How does a small binder hold a surface that offers greasy patches, a tyrosine ring and charges of both signs, all within a few strands, a helix end and the loops between? That is the problem posed by this site on the nucleoside diphosphate kinase regulator from Candidatus Anammoximicrobium sp., and the binder facing it is a nanobody. Structures and outcomes alike are computed, not measured: each mutation's effect comes from comparing a structure prediction model's interface scores, so whether any design really binds is unknown.

The target, possibly one domain of the full protein, reads: MSSVNEHNILVSSVDYGRLDMLLRDEVASGITPRDRILALRVRLQQAQVMEPSELPDDVITMNSTIRLRDLDSDELEVYSLMYPAFANGFKNCISVLAPLGTAILGHRAGDLIDWTMPSGCLRLKVEDVAYQPERVGEDLT

The starting nanobody, our first baseline, reads: QVQLQESGGGLVQAGGSLRLSCAASGSISDDDVITWYRQAPGKQREWVATMPTPSLLRYASSVEGRFTLSRDNAKNTVYLQMNSLKPEDTAVYYCNLYRRGVDYWGQGTQVTVSS

Predicted complex (target, then binder):
Amino acid sequence: MSSVNEHNILVSSVDYGRLDMLLRDEVASGITPRDRILALRVRLQQAQVMEPSELPDDVITMNSTIRLRDLDSDELEVYSLMYPAFANGFKNCISVLAPLGTAILGHRAGDLIDWTMPSGCLRLKVEDVAYQPERVGEDLT
Amino acid sequence: QVQLQESGGGLVQAGGSLRLSCAASGSISDDDVITWYRQAPGKQREWVATMPTPSLLRYASSVEGRFTLSRDNAKNTVYLQMNSLKPEDTAVYYCNLYRRGVDYWGQGTQVTVSS
């Protein structure tokens, strides 16, 4: 099945390195389903990698907070995109290994995302990147 | 158009506390992102803390555990509670409101921590 989104996503060099390490660790552990690992690997292979200072301030990066609009219901949901270790126990925190997290990584405000799931298709719009660590100058260590 | 005014700065001994206020001229909505920065003389502006949503708070590692963000929507005011202050916290503190691609800045308030 071909990718729903065919244009490159944007990923910082810092996030790319950390996500590559995450994927290597997840393969070694054997816990994460292989289809989730493959899905994120494919997204990263499509990435245009940029220095954090060069990223547009409306790109969904790791630890960003985003507003997604469901185009069918017109409902707005707020999510924070997180590494798996930090996703548990927080309302509206989505792991980058979860299907929605993988789908939104590296998109920009205004992007449309068609997301297929067993209950049907979702048509989502990236309404806004409310918080991006790179935009505020957060230390990325 | 939003105008921001910081207050609550001053001189305090190390180990002391201050509470900074950032008052907005209009309503602060849940879509607004509030950030505090600080700048010591001769240094670059440094990120301190951000409130991306009313329930999500992010802090620089140098201040985590000591500083606390909060907001009072009825007063259109955001607060930075600063405890266990250190001389290295000495700076002008700026409030920033980010609204749909536009940054609004206050004029800053001086915090001086003496040893």
């Amino acid at each position: 099945m071909s990718s729903v989104n065919e244009h490159n996503i944007l990923v910082s060099s810092v996030d790319y390195g950390r996500l590559d390490m995450l994927l290597r660790d997840e393969v070694a552990s054997g816990i994460t389903p292989r289809d989730r690992i493959l899905a994120l690997r494919v997204r990263l292979q499509q990435a245009q990698v940029m220095e954090p200072s060069e990223l547009p301030d409306d790109v969904i990066t790791m630890n960003s907070t985003i507003r997604l609009r469901d185009l069918d219901s017109d409902e707005l949901e707020v999510y924070s995109l997180m590494y798996p270790a930090f996703a548990n126990g927080f309302k509206n925190c989505i792991s980058v290994l979860a299907p929605l997290g993988t789908a939104i990584l590296g998109h920009r405000a205004g992007d449309l995302i068609d997301w297929t799931m067993p209950s049907g298709c979702l048509r989502l719009k990236v309404e806004d990147v409310a918080y991006q660590p790179e935009r505020v100058g957060e230390d990325l260590t | 158009q939003v105008q921001l005014q910081e207050s609550g700065g001053g001189l305090v001994q190390a180990g002391g506390s201050l509470r900074l206020s950032c008052a907005a001229s209009g309503s602060i909505s849940d879509d607004d992102v509030i950030t505090w920065y600080r700048q010591a003389p001769g240094k670059q502006r440094e990120w301190v803390a951000t409130m991306p949503t009313p329930s999500l708070l992010r802090y620089a590692s140098s201040v985590e555990g000591r500083f606390t963000l909060s907001r009072d929507n009825a007063k259109n005011t955001v607060y930075l509670q600063m405890n266990s202050l250190k001389p290295e916290d000495t700076a002008v503190y700026y409030c920033n409101l980010y609204r749909r691609g536009v940054d609004y800045w206050g004029q800053g308030t001086q915090v001086t921590v003496s040893s």

Both chains are numbered sequentially as shown, not by an antibody scheme. On the target, Asn63, Thr65, Arg67, Asp128, Ala130 and Tyr131 lie in strands, Arg135 and Val136 in a helix, and Asp57, Asp58, Ala109 and Glu138 in loops. In the starting model, the binder's Val33 (CDR1) rests on Ala130, its framework residues Tyr37 and Trp47 cover Val136, and Trp47 also reaches Glu138. CDR2 gathers around Tyr131, and CDR3 approaches Arg135. Mutations are tried one at a time, each on the best design so far.

Q: Following Pro52→Leu in CDR2, how does the binder compare with the baseline in its binding to the target?

A: It is predicted to bind worse, so the baseline stands. Pro52 packs against the target's Thr65 and Tyr131. With Leu52 the model settles on no reliable pose, so no new contacts can be read. Leucine is also nonpolar, so greasiness alone doesn't explain the loss; its different shape may.

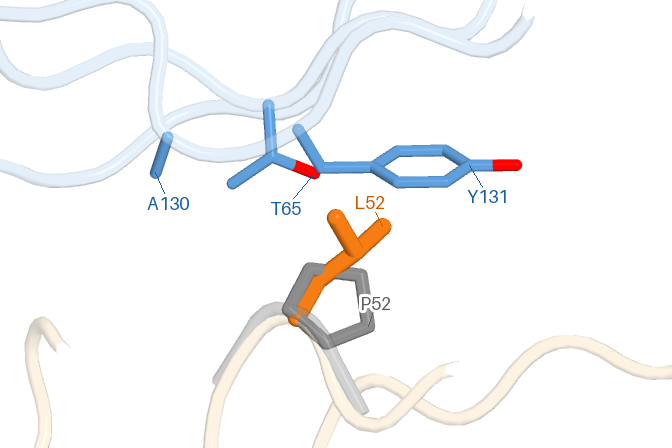
Pro52→Leu, laid onto the earlier design's pose, near target residues Thr65, Ala130 and Tyr131, with the old side chain gray, the new one orange and the target blue. These views use one predicted model apiece and draw its polar contacts as dashes; some don't hold up in repeat predictions, and the text doesn't count them.

Q: Were the binder to carry Asp31→Arg in CDR1, how would it fare against the target relative to the baseline?

A: Likely worse, by the prediction, and the mutation is dropped. Asp31 only grazes the target's Arg67, and the mutant gives no dependable pose. A plausible reason is charge: the swap replaces an acid near Arg67 with a second positive group, which should repel it.

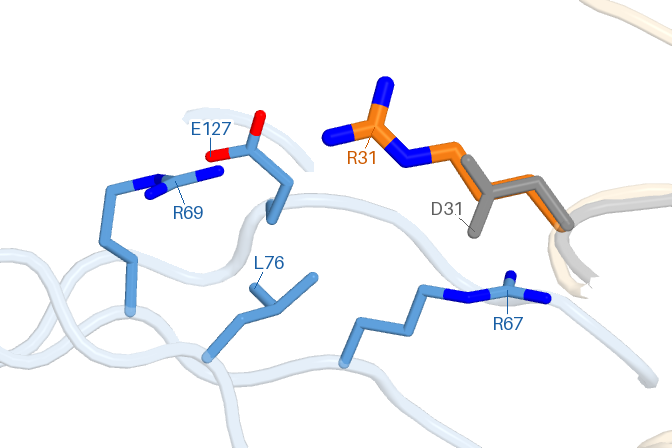
Asp31→Arg, laid onto the earlier design's pose, near target residues Arg67, Arg69, Leu76 and Glu127.

Q: Is the Thr53→Asp variant, also in CDR2, worth pursuing for binding?

A: No, it is predicted to bind worse, and the baseline is kept. Thr53 makes only a glancing contact with the target's Val78, and the mutant's placement is too uncertain to interpret. Aspartate brings a negative charge towards a greasy valine that can't repay it, which may be the cost.

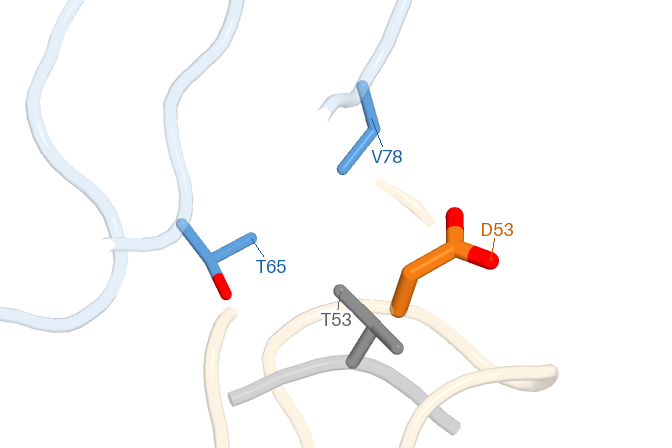
Thr53→Asp near target residues Thr65 and Val78.

Q: Does Arg58→Lys, at the far end of CDR2, render the binder less effective at binding the target?

A: Yes, less effective, according to the model, so Arg58 stays. It hydrogen-bonds to and packs on the target's Tyr131 while forming a salt bridge with Glu138. The lysine mutant has no trustworthy pose. Since lysine keeps the positive charge, charge alone seems insufficient here; arginine's broader, flatter head group may matter.

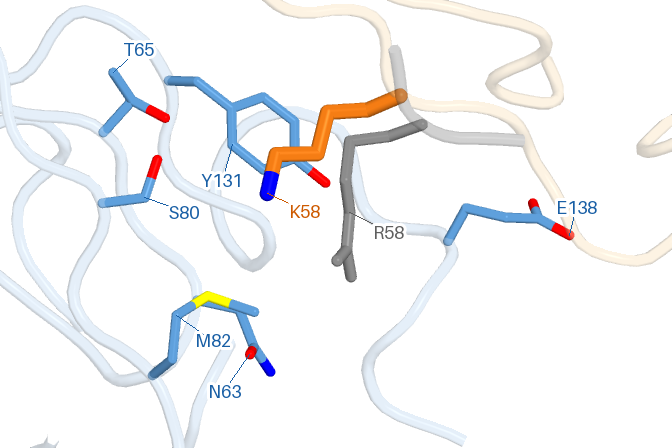
Arg58→Lys near target residues Asn63, Thr65, Tyr131 and Glu138.

Q: Is binding to the target preserved in the Asp30→Trp variant, changed in CDR1?

A: No, it's predicted to be reduced, and the baseline doesn't move. Asp30 contributes through its backbone, which hydrogen-bonds to the target's Arg67. Tryptophan has a backbone too, but the model can't place this mutant with confidence. The much larger side chain may disturb the loop that presents that bond.

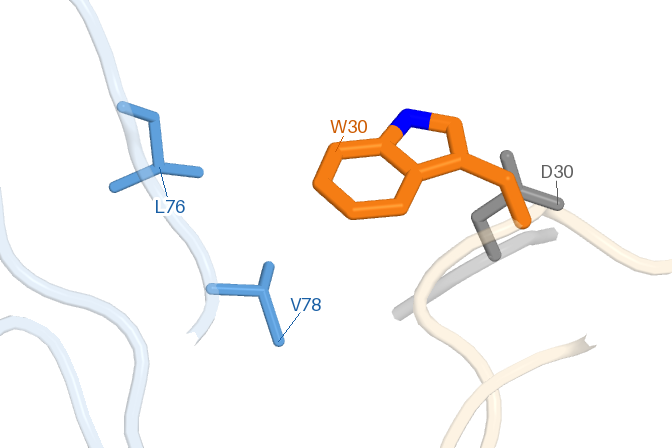
Asp30→Trp near target residues Leu76 and Val78.

Q: Following Tyr98→Gly in CDR3, how does the binder compare with the baseline in its binding to the target?

A: It comes out worse in the prediction, so Tyr98 remains for now. Its ring lies against the target's Arg135. Glycine has no side chain to take over that contact, which probably explains the loss, though the mutant's pose is too unsure to show what replaces it.

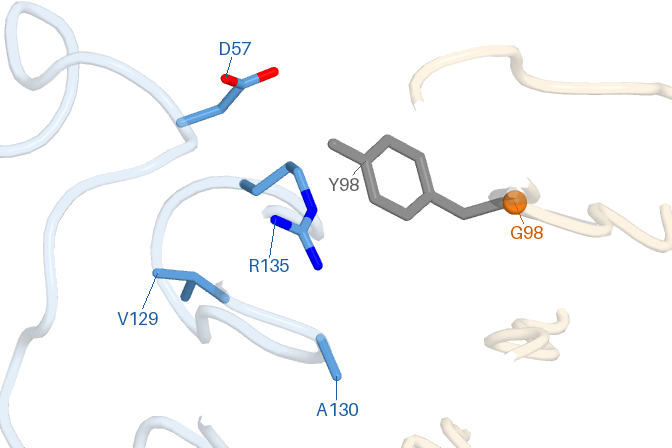
Tyr98→Gly, laid onto the earlier design's pose, near target residues Asp57, Val129, Ala130 and Arg135.

Q: Were the binder to carry Gly101→Arg, further along CDR3, how would it fare against the target relative to the baseline?

A: Likely better, the model says, and Arg101 joins the baseline. Gly101 has no steady contact with the target, whereas Arg101 lightly touches Ala109 and Asp128. The contacts are slim, but a positive side chain near an acidic residue is a reasonable explanation for the gain.

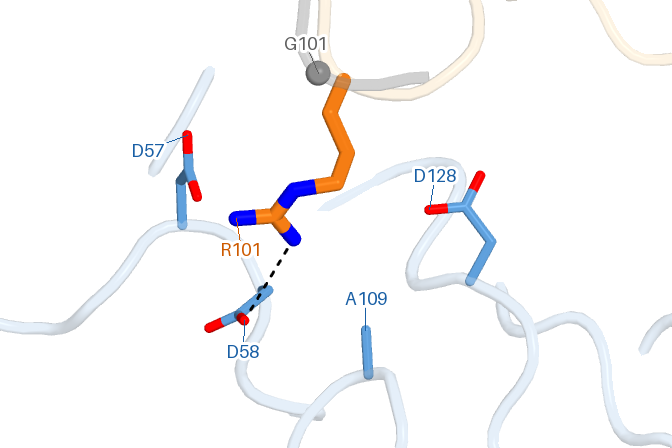
Gly101→Arg near target residues Asp57, Asp58, Ala109 and Asp128.

Q: Is the Thr50→Phe variant in CDR2 worth pursuing for binding?

A: No, it is predicted to bind far worse, and Thr50 is retained. The small threonine packs on the target's Tyr131. Phenylalanine might seem a natural partner for another ring, yet the model finds no convincing pose. Its bulk is the likeliest problem, perhaps because there is little spare room.

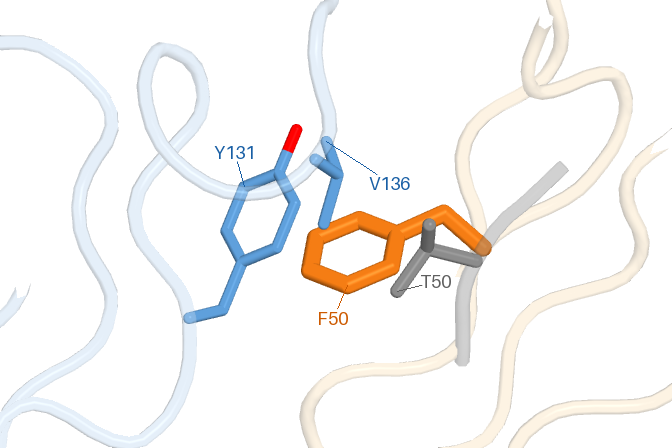
Thr50→Phe, laid onto the earlier design's pose, near target residues Tyr131 and Val136.

Q: Does Tyr98→Arg render the binder less effective at binding the target?

A: No, far more effective in the prediction, and Arg98 enters the baseline. Like Tyr98, it packs on the target's Arg135, despite the cost of placing like charges close together. Meanwhile the binder's Arg101 gains a salt bridge with Asp128 and a hydrogen bond to the backbone of Glu127. Those gains nearby may outweigh the repulsion.

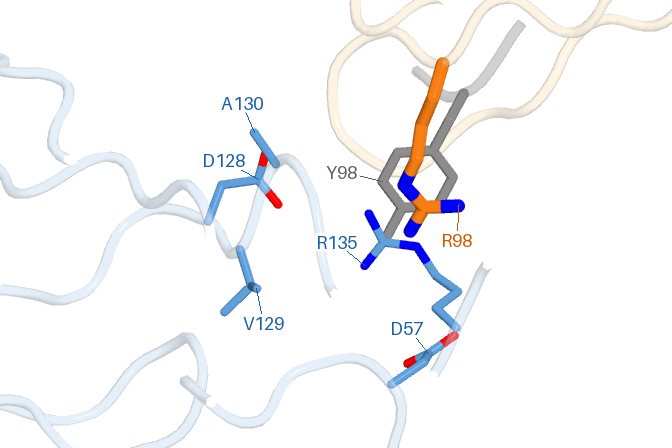
Tyr98→Arg near target residues Asp57, Asp128, Val129, Ala130 and Arg135.

Q: Is binding to the target preserved in the Arg58→Leu variant?

A: No, it's predicted to be greatly reduced, so Arg58 stays again. In the current baseline it packs on the target's Asn63 and pairs with Glu138. Leucine can't form that salt bridge, a likely reason for the drop, and the mutant has no pose firm enough to reveal other changes.

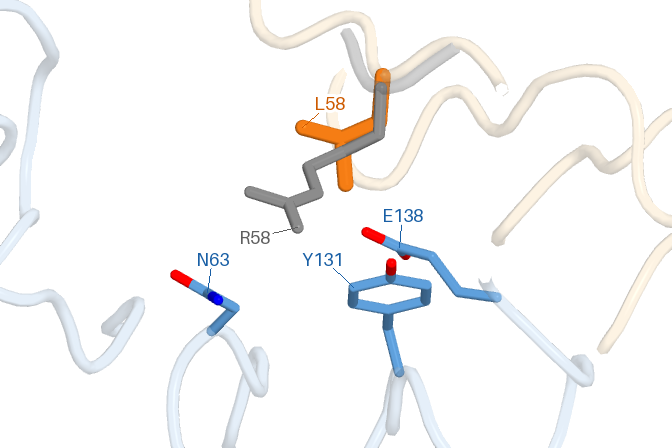
Arg58→Leu, laid onto the earlier design's pose, near target residues Asn63, Tyr131 and Glu138.

Q: Following Arg98→Lys, how does the binder compare with the baseline in its binding to the target?

A: It is predicted to be far worse, and the baseline keeps Arg98. That side chain packs on the target's Arg135; the lysine mutant yields no reliable contacts to compare. Both residues are positive, so the benefit of Arg98 appears to need more than its charge, perhaps its wider head group.

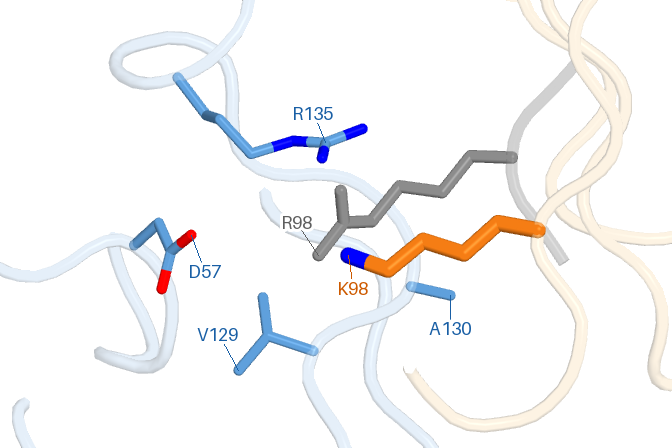
Arg98→Lys, tried on the baseline with Pro52, near target residues Asp57, Val129, Ala130 and Arg135.

Q: Were the binder to carry Pro52→Ile, how would it fare against the target relative to the baseline?

A: Likely better, by the model's estimate, and Ile52 is carried forward. Pro52 now packs on the target's Tyr131 alone; Ile52 covers both Tyr131 and Thr65. Elsewhere, the binder's Trp47 also reaches Tyr131 and Arg98 forms a salt bridge with Asp57, while Arg58 gives up its packing on Asn63. Broader nonpolar cover probably helps.

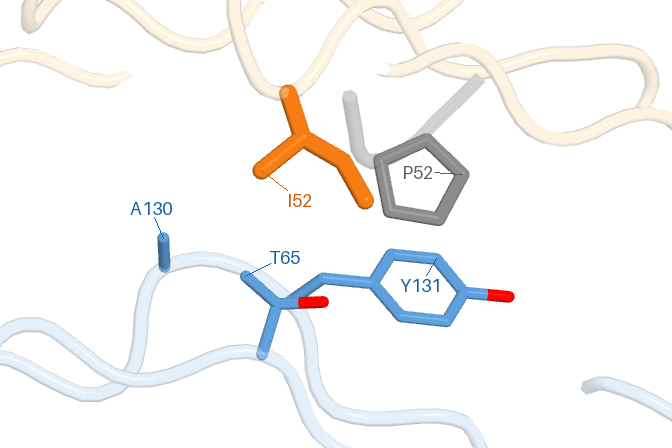
Pro52→Ile near target residues Thr65, Ala130 and Tyr131.

Q: Is the Asp31→Asn variant worth pursuing for binding?

A: Not for binding; it is predicted to be about unchanged, so the baseline keeps Asp31. In the current model, Asp31 forms a salt bridge with the target's Arg67 and a hydrogen bond to it through the backbone. Asn31 loses the salt bridge but keeps the backbone bond and packs on Arg67, which may make up the difference.

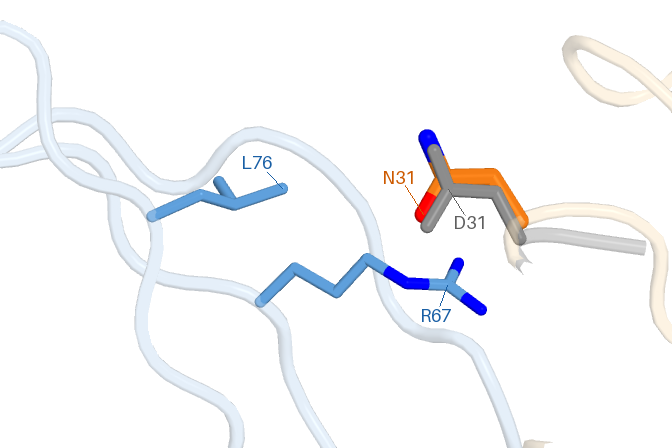
Asp31→Asn near target residues Arg67 and Leu76.

Q: Does Arg98→Leu render the binder less effective at binding the target?

A: Yes, far less effective in the prediction, and Arg98 stays. Leu98 still packs on the target's Arg135 but loses the salt bridge with Asp57. Arg101 gains packing on Asp58, while Tyr37 loses its contact with Val136. Removing the like charge beside Arg135 evidently doesn't compensate; the lost pairing with Asp57 is a likely cause.

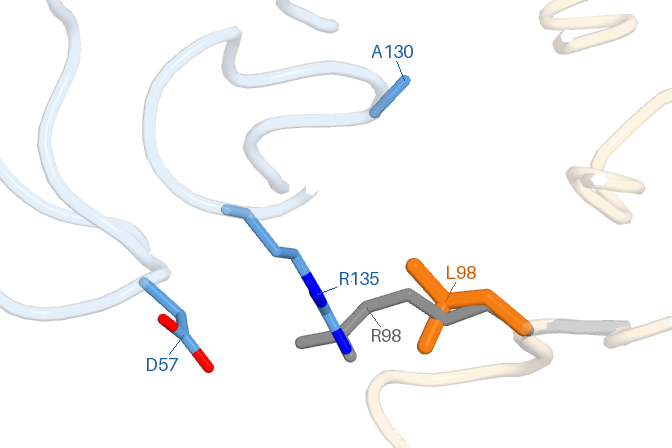
Arg98→Leu near target residues Asp57, Ala130 and Arg135.

Q: Is binding to the target preserved in the Arg98→Lys variant, now that the baseline carries Ile52?

A: No, it's predicted to be much reduced, and the mutation is set aside. Lys98 packs on the target's Arg135 and hydrogen-bonds to the backbone of Val129, but it lacks Arg98's salt bridge with Asp57. Losing that pairing may cost more than the new bond returns.

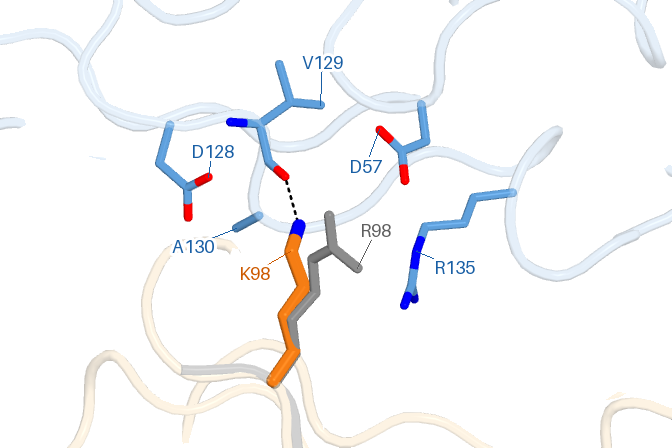
Arg98→Lys, tried on the baseline with Ile52, near target residues Asp57, Asp128, Val129, Ala130 and Arg135.

Q: Following Arg58→Val, how does the binder compare with the baseline in its binding to the target?

A: It is predicted to bind worse, leaving the baseline in place. Val58 still packs on the target's Tyr131, but the salt bridge with Glu138 and the hydrogen bond to the backbone of Asn63 both vanish. Valine has no polar group to make either, so packing alone seems not to be enough.

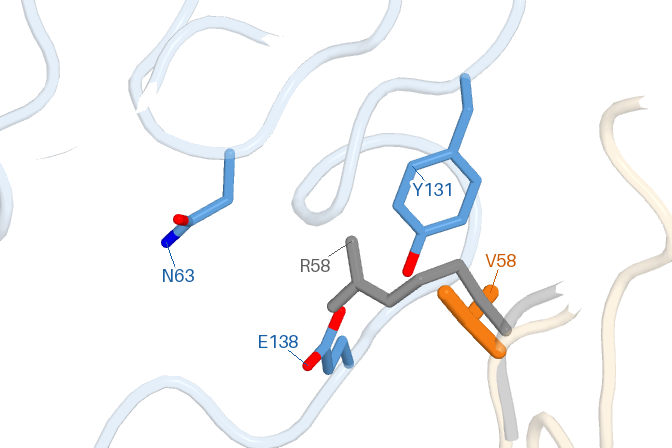
Arg58→Val near target residues Asn63, Tyr131 and Glu138.

Q: Were the binder to carry Ser55→Gly in CDR2, how would it fare against the target relative to the baseline?

A: Likely on par, the model suggests, so the baseline is left alone. Neither Ser55 nor Gly55 has a steady contact with the target. Trimming a side chain that isn't engaged would be expected to change little.

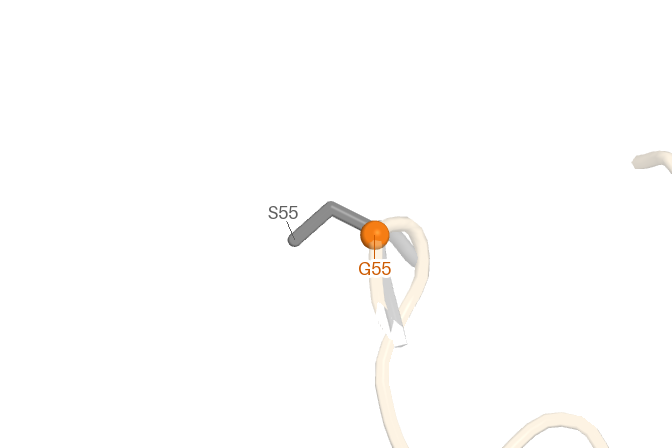
Ser55→Gly, with no target residue close enough to be drawn.

Q: Is the Arg98→Gln variant worth pursuing for binding?

A: No, it is predicted to bind far worse, and Arg98 is kept. Gln98 is polar but uncharged: it loses the salt bridge with the target's Asp57 and only brushes Ala130 and Arg135. Tyr37's contact with Val136 goes too. Missing charge is a probable reason, though not necessarily the only one.

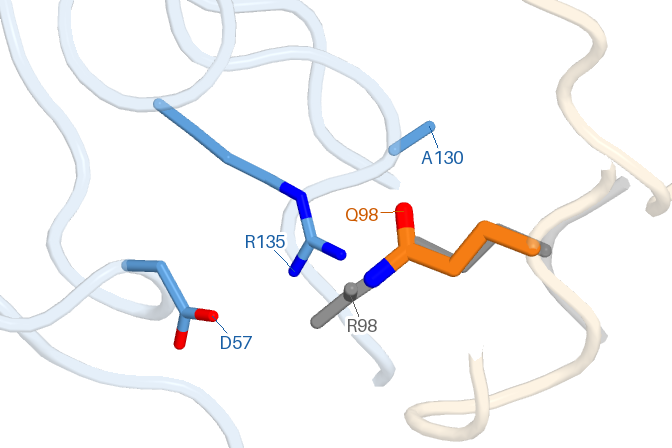
Arg98→Gln near target residues Asp57, Ala130 and Arg135.

The baseline after this last mutant is the best design overall, predicted to bind far better than the start. It carries Ile52, Arg98 and Arg101: QVQLQESGGGLVQAGGSLRLSCAASGSISDDDVITWYRQAPGKQREWVATMITPSLLRYASSVEGRFTLSRDNAKNTVYLQMNSLKPEDTAVYYCNLRRRRVDYWGQGTQVTVSS

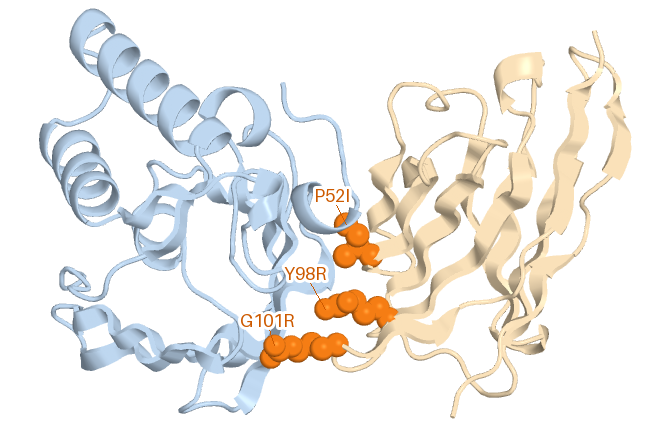
The whole final complex, with the target pale blue, the binder pale orange and the side chains that differ from the start shown as orange spheres.

So what does this target want from a binder? The predictions favor arginine at position 98 most clearly: glycine, lysine, leucine and glutamine all fall short when tried there. In the final model Arg98 packs on the target's Arg135 and pairs with Asp57, so a positive charge helps only when the side chain also suits the site. Arginine is favored at 58 as well, where it joins Tyr131, Asn63 and Glu138; lysine, leucine and valine all lose. At 101, arginine improves on glycine, and in the final model it pairs with Asp58.

Around Tyr131, the predictions favor small Thr50 over phenylalanine, and Ile52 over proline. Leucine at 52 fails, but on the earlier baseline, so the two replacements aren't directly compared. Val33, Tyr37 and Trp47 supply nonpolar cover over Ala130, Tyr131 and Val136, though none of the three is tested by mutation. Near Arg67, an acid or a neutral asparagine at 31 serves about equally, while arginine is best avoided, as is tryptophan at 30. An acid at 53, near Val78, is also disfavored, and position 55 appears free to vary, at least between serine and glycine.